Side-chain substitutions in a nanobody against a Paenibacillus S1 motif domain-containing protein

A surface that mixes exposed isoleucines with acidic, basic and small polar side chains poses a double problem: a binder must cover the hydrocarbon without stranding polar groups away from water. The site considered here, on an S1 motif domain-containing protein from Paenibacillus, spread such a mixture over a helix and the neighbouring strands and loops. All structures and effects on binding described below were predicted by computation, not measured.

Target sequence: MQYIKSLFEDEIYYFELDDQRVAYRQIVIAEGQSKVSIAPDFMLAEKEVDFEPDEQIGLIEFEIIWESAISSYRKQWDYYKQQYLPGDSVTGILRMFYPQGCLIQLNEHVYAIADTTTLPEQMNGQPIGVGLTVTGIVSGYDEQNLWVQLDQCTIHS

Starting nanobody, numbered sequentially rather than by an antibody scheme: QVQLVESGGGLVQAGDSLRLSCAASGLISSLKTMGWFRQAPGREREFVASIAIEDGTSYGTDSVKGRFAISRDNAKNTMYLQMNSLKPEDTAVYYCAALSIYSSRDVSVYWGQGTQVTVSS

Co-folded model of the target and the binder:
């Protein structure tokens, strides 16, 4: 992973990028407020990040900024983790495709991540898409993105 | 514009406790978050724990959860890391970090010089 900082107008953009410059995490600081790539903002670059010139930063600089930006969501996250325990079967709606996998909405506030490679490529001759119902087993948590992790997912129409 | 000074490191045995301190001075009114990072020999520096200045919300990584507790004394502008049940794997230089946001275009991260923690078996 590489980490970059970009100043654009009155906004500061921070990105966690892979070798192909695809963004995995994003923070935007504007007008003294932060917006992030996870709930509730879902602010993530959809294409390879091509900002030039960028300032390269380290993982540790990115992490303190990320933790600062998401700290207000951690209290609700701790509460919801108690409702989605490892081994539980849960059902939600596929909402987005991120580089980490499929984002599945479990409730108004909580999302899960599932590896797209564990899902069927098609259903009834149609590609897998947003709006489908997904059932899976809670396997753990992504504490970095505040996502429930799902395994053994099946898709329903 | 913000200076961070760590203290409290030392040599201890496995199972012992230590409390690290990080005193912040200078332009501290813009501090948003403080945190602890550590670097073991031959390894990259890694995140340990953080605390939000506004409301004291804290988070610690899974490897230290339940053993380490981060806290802050607002009156002294000092952050603490209480480290219990120490393991040899916790041996590292521990760094204090602070994030300040002065404006939407001026975001700064400050670092202390680090304090050595050594846990013998």
């Amino acid at each position: 992973m590489q980490y970059i900082k970009s100043l654009f107008e009155d906004e500061i953009y921070y990105f966690e990028l892979d070798d192909q410059r695809v963004a995995y995490r994003q923070i935007v600081i504007a007008e003294g407020q932060s917006k992030v790539s996870i709930a509730p903002d879902f602010m993530l670059a959809e294409k390879e990040v091509d900002f030039e010139p960028d300032e390269q930063i380290g993982l540790i600089e990115f992490e303190i900024i990320w933790e600062s930006a998401i700290s207000s969501y951690r209290k609700q996250w701790d509460y919801y983790k108690q409702q989605y325990l490892p081994g539980d079967s849960v059902t939600g709606i596929l909402r987005m495709f991120y580089p980490q996998g499929c984002l599945i909405q479990l409730n108004e506030h909580v999302y899960a991540i599932a590896d797209t490679t564990t899902l069927p490529e098609q259903m009834n001759g149609q590609p897998i898409g947003v709006g489908l119902t997904v059932t899976g087993i809670v396997s753990g948590y992504d504490e970095q993105n505040l996502w429930v992790q799902l395994d053994q997912c099946t898709i329903h129409s | 514009q913000v200076q961070l000074v760590e203290s409290g490191g030392g040599l201890v045995q496995a199972g012992d406790s230590l409390r690290l301190s990080c005193a912040a001075s200078g332009l501290i009114s813009s501090l948003k978050t403080m945190g602890w990072f550590r670097q073991a020999p031959g390894r990259e520096r890694e995140f340990v724990a953080s605390i939000a200045i506004e409301d004291g919300t804290s988070y610690g990584t899974d490897s230290v959860k339940g053993r380490f507790a981060i806290s802050r004394d607002n009156a002294k502008n000092t952050m603490y890391l209480q480290m219990n049940s120490l393991k040899p794997e916790d041996t590292a230089v521990y760094y204090c970090a602070a994030l300040s946001i002065y404006s939407s275009r001026d975001v700064s991260v400050y670092w202390g010089q680090g304090t050595q923690v050594t846990v013998s078996s």

At the outset, nanobody F37, R45, L99, V109 and W111 covered the helical patch formed by target I60, I64 and I65. Farther along, nanobody T33 hydrogen-bonded to target S68, while CDR3 reached across to the strands. Each design was made from, and compared with, the best one so far, called the baseline. Substitutions always refer to the nanobody.

The first design combined L31->I, I101->V and V107->P, and came out behind in the prediction. L31 had made no steady contact, I101 had grazed target I29, and V107 had rested on target I12. The variant could not be placed reliably, leaving its contacts unknown. Proline restricts the backbone and may have distorted CDR3.

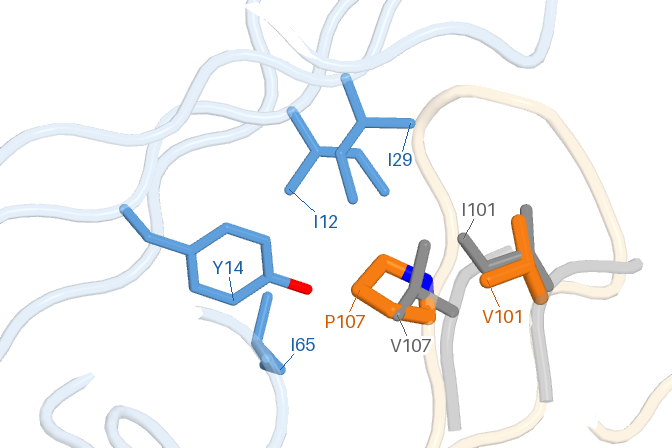
V107->P and I101->V overlaid on the baseline pose, with old side chains gray, new ones orange, and target I12, Y14, I29 and I65 blue. Each close-up shows one of several predicted models, with close polar atoms joined by dashes; the text follows the consensus of the predictions, so the two can differ.

With M34->W and Y59->E, the modelled interaction became much weaker. M34 had no regular partner, but Y59 had lain against target E67, R74 and E143. No dependable pose emerged. A carboxylate replacing a ring near two glutamates could have been repelled, although the bulky tryptophan might also have disturbed the nanobody's core.

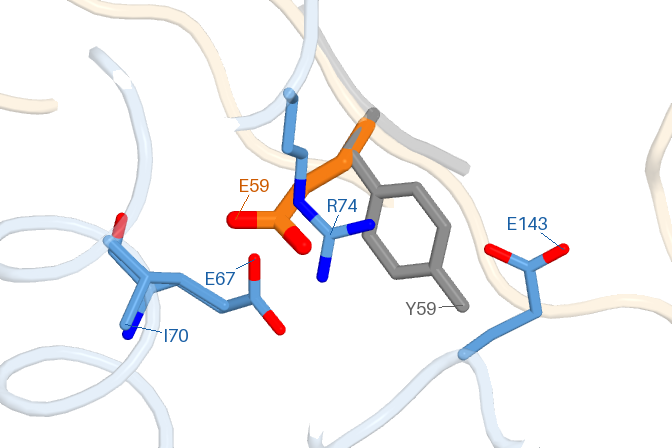
Y59->E overlaid on the baseline pose beside target E67, R74 and E143.

The substitutions T57->D, Y59->N and R105->F left the design far behind in the prediction. They replaced the threonine touching target K75, the tyrosine on the helix, and the arginine that formed a salt bridge with target D10. Phenylalanine cannot supply that charge pairing, but the new arrangement was too uncertain to show which change mattered.

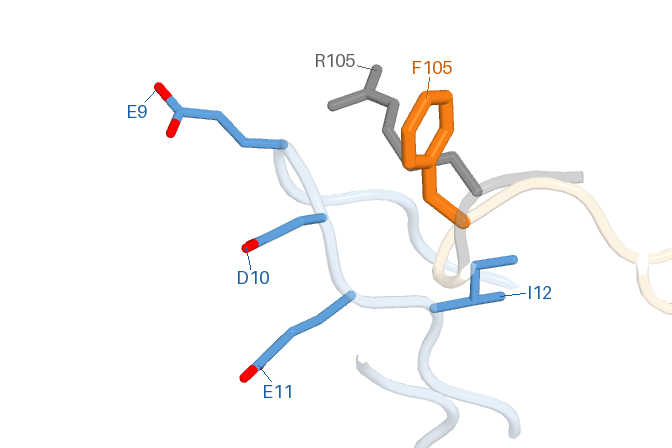
R105->F with target E9, D10, E11 and I12.

A design carrying G35->L, Y59->E and V107->M gave a much weaker modelled interaction. G35 had only brushed target I64, whereas Y59 and V107 had been seated on the helix and a strand, respectively. No convincing complex was obtained. Glutamate at position 59 was again a suspect, so little could be concluded about the leucine or methionine.

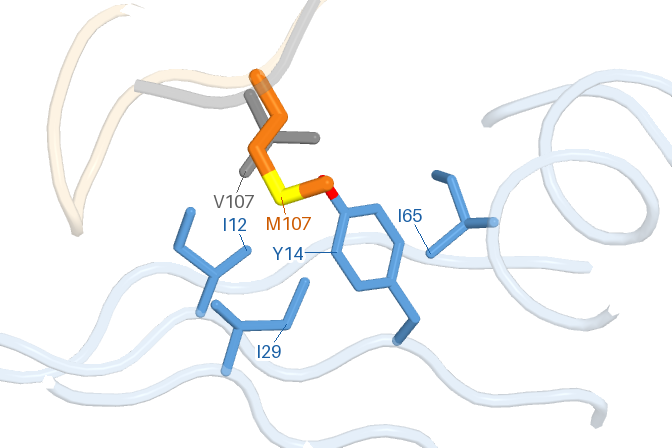
V107->M with target I12, Y14, I29 and I65.

Pairing T57->S with R105->P put the nanobody far behind in the prediction. Serine lacks a methyl group that may have helped T57 lie against target K75, and proline removed the charge facing target D10 while constraining the loop. These explanations remained inferences, because the variant's position was unresolved.

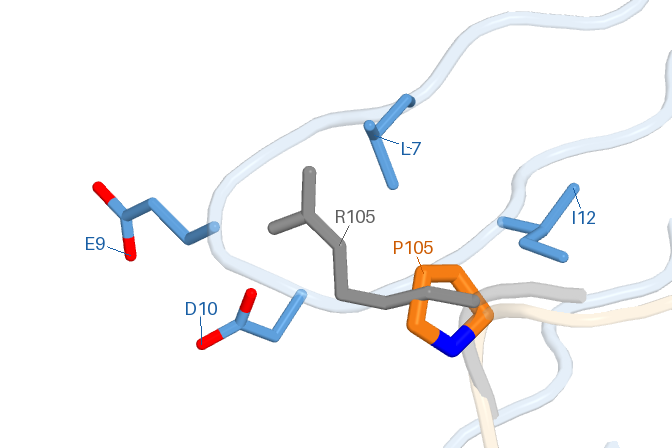
R105->P with target L7, E9, D10 and I12.

After I101->V, R105->N and V109->W, the modelled interaction weakened sharply. V109 had fitted among target E61, I64 and I65, where an indole may have been too large, and neutral asparagine could not reproduce the salt bridge to target D10. There was no trustworthy pose in which to check either idea.

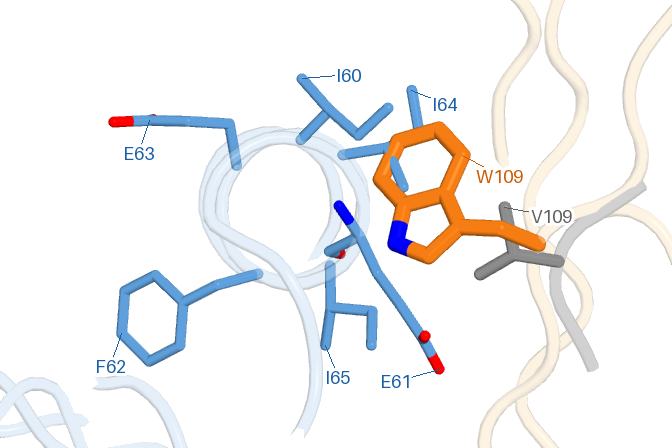
V109->W overlaid on the baseline pose beside target E61, I64 and I65.

The combination of D55->Y, S104->T and V107->F came out far behind in the prediction. It removed the aspartate paired with target K75 and enlarged the side chains that had touched target A30 and I12. Lost charge pairing and crowding at the strands were both plausible, though the new contacts could not be established.

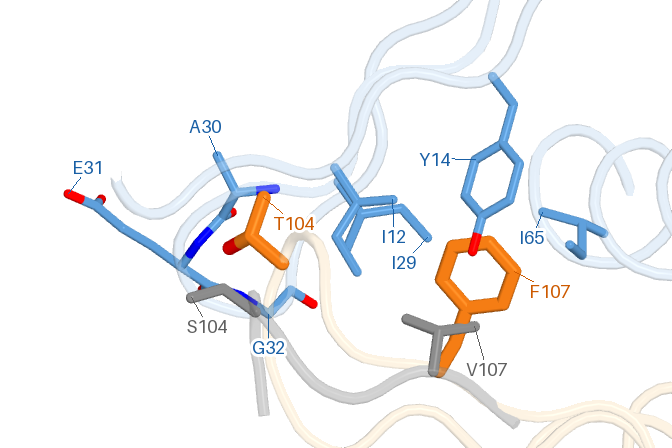
V107->F and S104->T overlaid on the baseline pose near target I12, Y14, I29 and A30.

Introducing G35->Y, A52->Q and S108->T made the modelled interaction much stronger, and this design became the baseline. Where glycine had scarcely reached target I64, Y35 lay against target I64 and E67 and hydrogen-bonded to the I64 backbone. Q52 turned alanine's glancing contact with target S71 into close packing and a hydrogen bond. Position 108 had no steady contact before or after.

Both Y35 and Q52 appeared to fill vacant space along the helix while giving their polar tips a partner, which would offset the cost of leaving water. Elsewhere, nanobody S50 gained a hydrogen bond to target E67, and nanobody I101 and W111 settled against target I29 and I64, respectively. Contacts from nanobody Y59 to target E143 and from nanobody V109 to target E61 were lost.

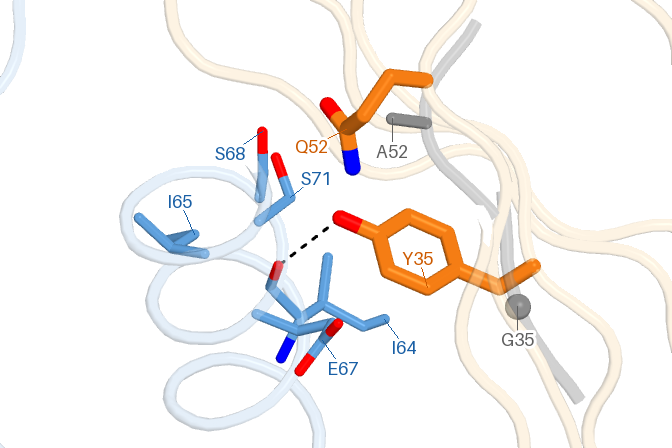
G35->Y and A52->Q with target I64, E67, S68 and S71.

On this background, T57->D and Y102->R came out ahead in the prediction, and both were carried into the new baseline. T57, by then only skimming target S71, gave way to an aspartate that formed a salt bridge with target K75. Neither residue at position 102 engaged the target consistently. The new charge pair was therefore the likelier cause, although it was not tested alone. The earlier setback involving T57->D may have reflected its accompanying substitutions or the different background.

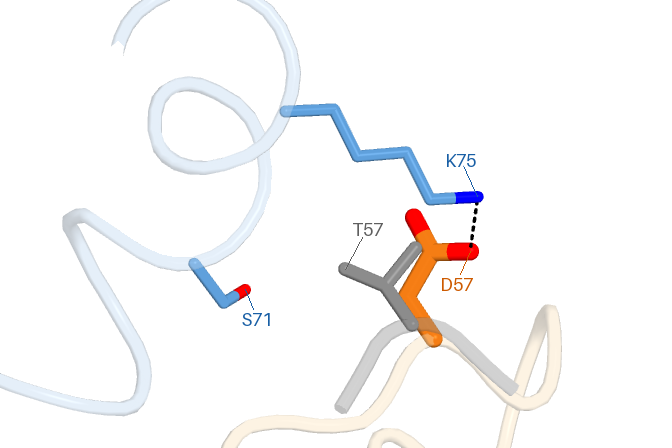
T57->D with target S71 and K75.

The next design made Y35->G, D57->T and V107->I, and its modelled interaction was far weaker. The tyrosine's packing and hydrogen bond disappeared, as did the salt bridge to target K75. Nanobody W111 also left target I64, and nanobody K65 approached the like-charged target K81. I107 met target Y14 and I29 more closely than valine had, but any benefit was evidently outweighed.

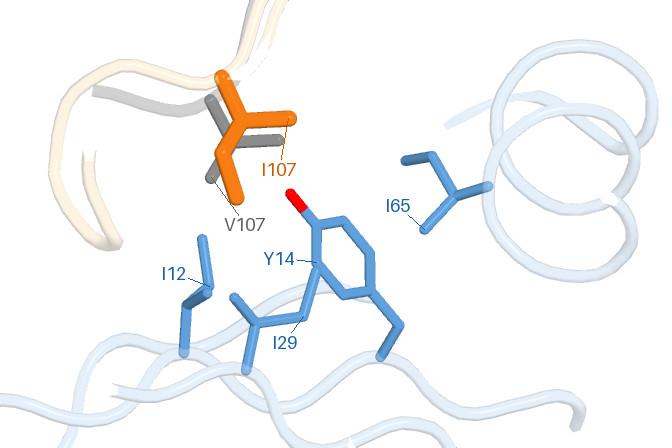
V107->I with target I12, Y14, I29 and I65.

Y59->F together with S104->T fell far behind in the prediction. Phenylalanine stayed against target R74 but lost tyrosine's contact with target E67. Threonine preserved the hydrogen bond that S104 now made to the backbone of target D10, yet its packing shifted from target E11 and I12 to D10 and A30. Removing one hydroxyl and adding one methyl group were small changes, suggesting a close fit at one or both positions.

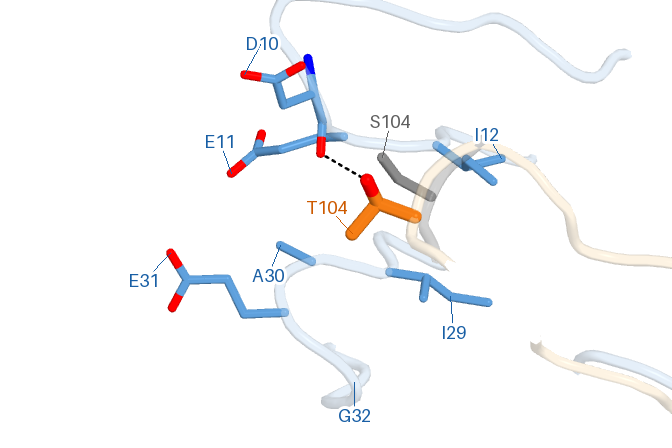
S104->T with target D10, E11, I12 and A30.

When Y35->W and I101->F were introduced, the modelled interaction got much weaker. Tryptophan still covered target I64 and E67 but made no backbone hydrogen bond, and nanobody T33 lost its bond to target S68. F101 touched target I29 as isoleucine had, while nearby CDR3 contacts rearranged: S104 left target E11 and I12 for A30, and R105 bonded to the backbone of target E9. Aromatic bulk seemed a poor replacement for well-placed hydrogen bonds on the helix.

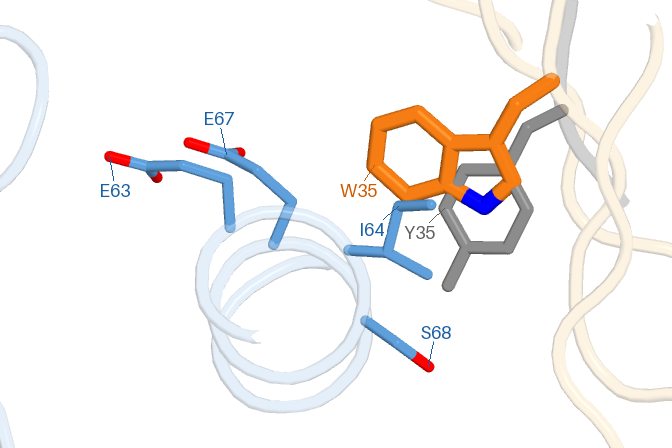
Y35->W with target E63, I64, E67 and S68.

With Y59->Q and I101->V, the design finished far behind in the prediction. Glutamine removed the flat ring that had rested on target E67 and R74, and valine shortened the side chain reaching target I29. Packing may have suffered in both regions, but no reliable pose was available to confirm this.

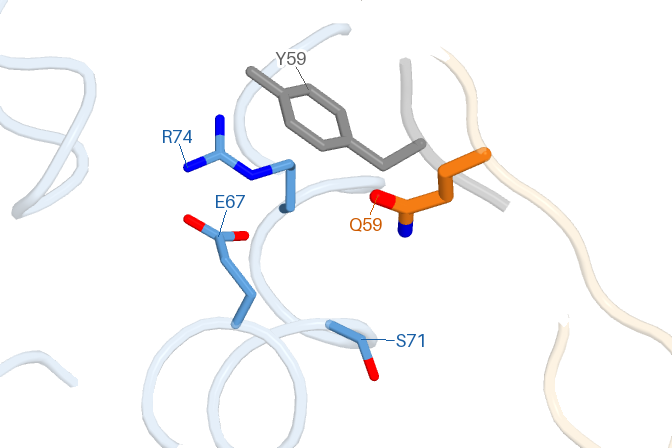
Y59->Q with target E67, S71 and R74.

The reversions Y35->G and Q52->A greatly weakened the modelled interaction. The small residues hardly reached target I64 and S71, both hydrogen bonds vanished, and nanobody W111 and S104 lost their packing against target I64 and I12, respectively. Because T108, D57 and R102 were retained, this design showed the importance of Y35 and Q52 as a pair, without separating their contributions.

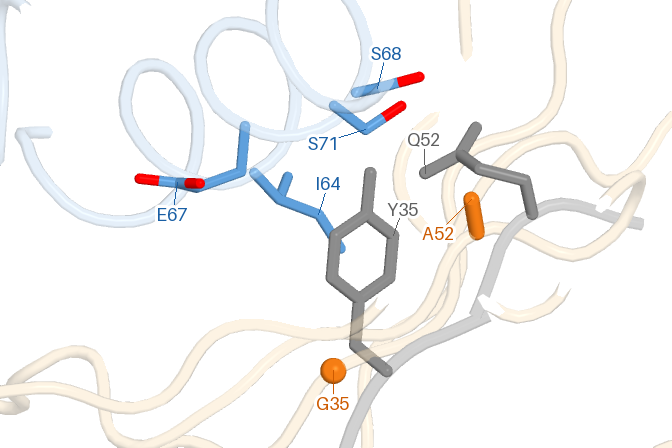
Y35->G and Q52->A with target I64, E67, S68 and S71.

Combining Y35->W, Y59->I and L99->F produced a design that came out behind in the prediction. W35 again lacked the backbone hydrogen bond, and I59 lost target E67 and only grazed R74. F99 kept leucine's contacts with target I64 and I65 and extended to S68. That extra coverage might have limited the loss, but its own effect was not isolated.

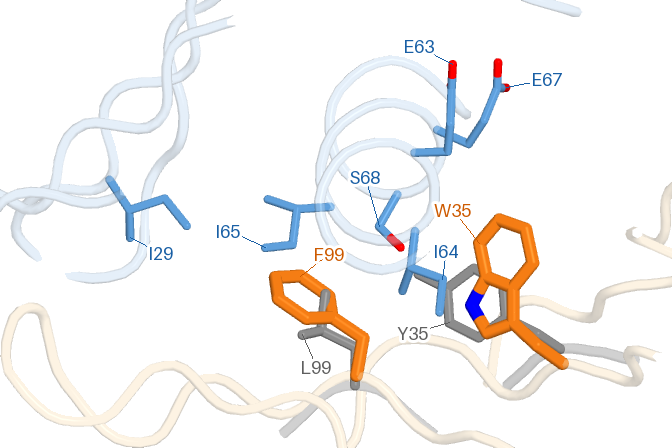
L99->F and Y35->W with target I64, I65, E67 and S68.

The substitutions E54->D, D55->T and S58->T left the modelled interaction essentially unchanged, and the baseline was kept. None of these CDR2 positions held a steady contact before or after. D55 had paired with target K75 in the starting nanobody, but D57 now filled that role, which probably made the older charge dispensable.

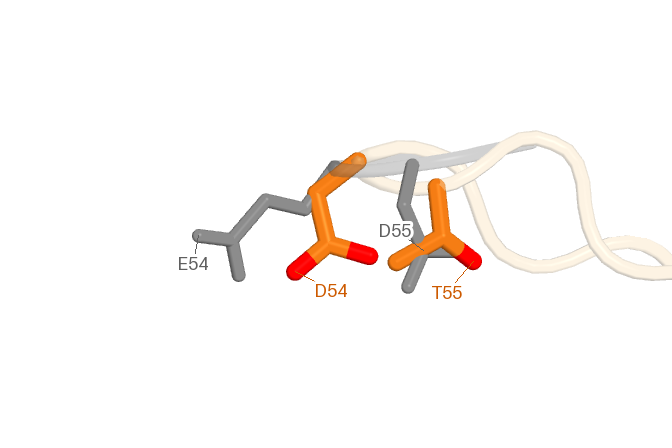
D55->T and E54->D, with no target residue near enough to be drawn.

A design with S50->F, D57->E and S104->A ended far behind in the prediction. S50, only marginally touching target E67 in this baseline, became a phenylalanine against target S71. E57 kept the salt bridge to target K75, and nanobody K65 gained one with target D78. A104 still lay on target E11 and I12 but lost the bond to the D10 backbone. The missing hydroxyl, or a large ring on a polar stretch of helix, could have explained the result.

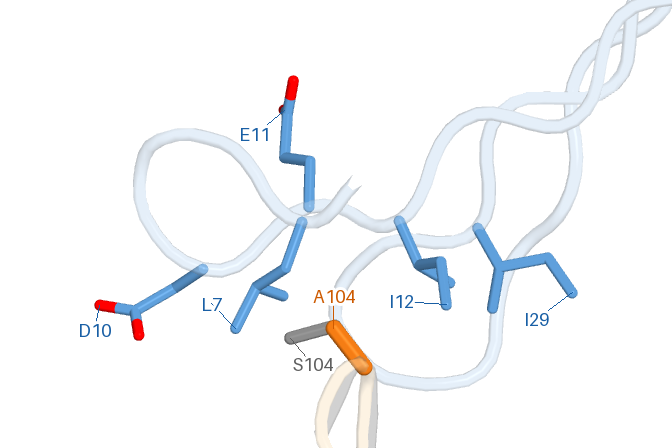
S104->A with target D10, E11 and I12.

Following Y59->W, I101->Y and S104->Y, the modelled interaction was much weaker. W59 retained target R74 but not E67, while Y101 kept target I29 and added G32. Y104 moved from target E11 and I12 to D10 and E31, forfeiting serine's hydrogen bond, and nanobody R105 lost contact with target L7. The larger rings apparently reached new surface at the expense of the existing fit.

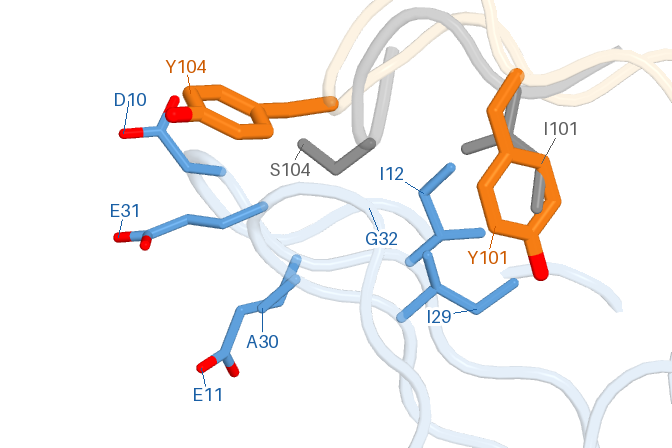
S104->Y and I101->Y with target D10, I29, E31 and G32.

The best design overall carried G35->Y, A52->Q, T57->D, Y102->R and S108->T. It came out far ahead of the starting nanobody in the prediction, with a confidently modelled interface.

Its sequence was: QVQLVESGGGLVQAGDSLRLSCAASGLISSLKTMYWFRQAPGREREFVASIQIEDGDSYGTDSVKGRFAISRDNAKNTMYLQMNSLKPEDTAVYYCAALSIRSSRDVTVYWGQGTQVTVSS

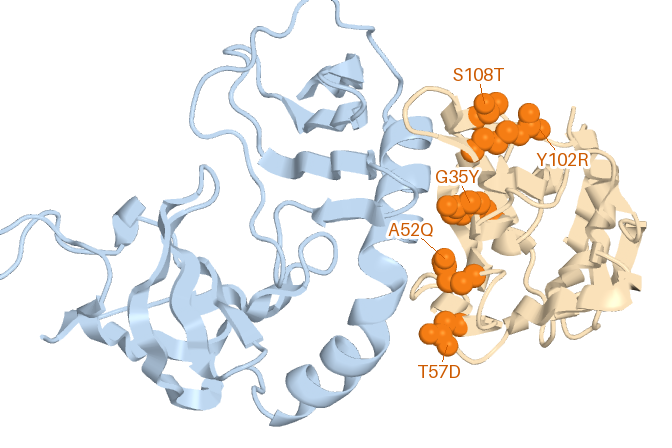
The whole final complex, with the target pale blue, the nanobody pale orange, and side chains that differ from the start as orange spheres.

Taken together, the predictions favored a binder that followed the changing chemistry of the target helix. Nanobody F37, L99, V109 and W111 supplied hydrophobic cover for target I60, I64 and I65. Beside them, the preferred side chains both packed and hydrogen-bonded: tyrosine at 35 to the backbone of target I64, glutamine at 52 to target S71, and the original threonine at 33 to target S68. Aspartate at 57 complemented target K75, and tyrosine at 59 spanned target E67 and R74. At the strands and adjoining loop, the favored arrangement placed isoleucine at 101 against target I29, a small hydroxyl-bearing serine at 104 by the backbone of target D10, and arginine at 105 by its carboxylate.

The predictions disfavored designs that emptied positions 35 and 52, put tryptophan at 35, or replaced nanobody Y59, I101, S104, R105 or V107, even where the change was conservative. Because substitutions always came in groups, these cautions applied more firmly to the combinations than to any single residue. Modest changes were tolerated at positions 54, 55 and 58, whereas added bulk that sacrificed a hydrogen bond was a pattern to avoid.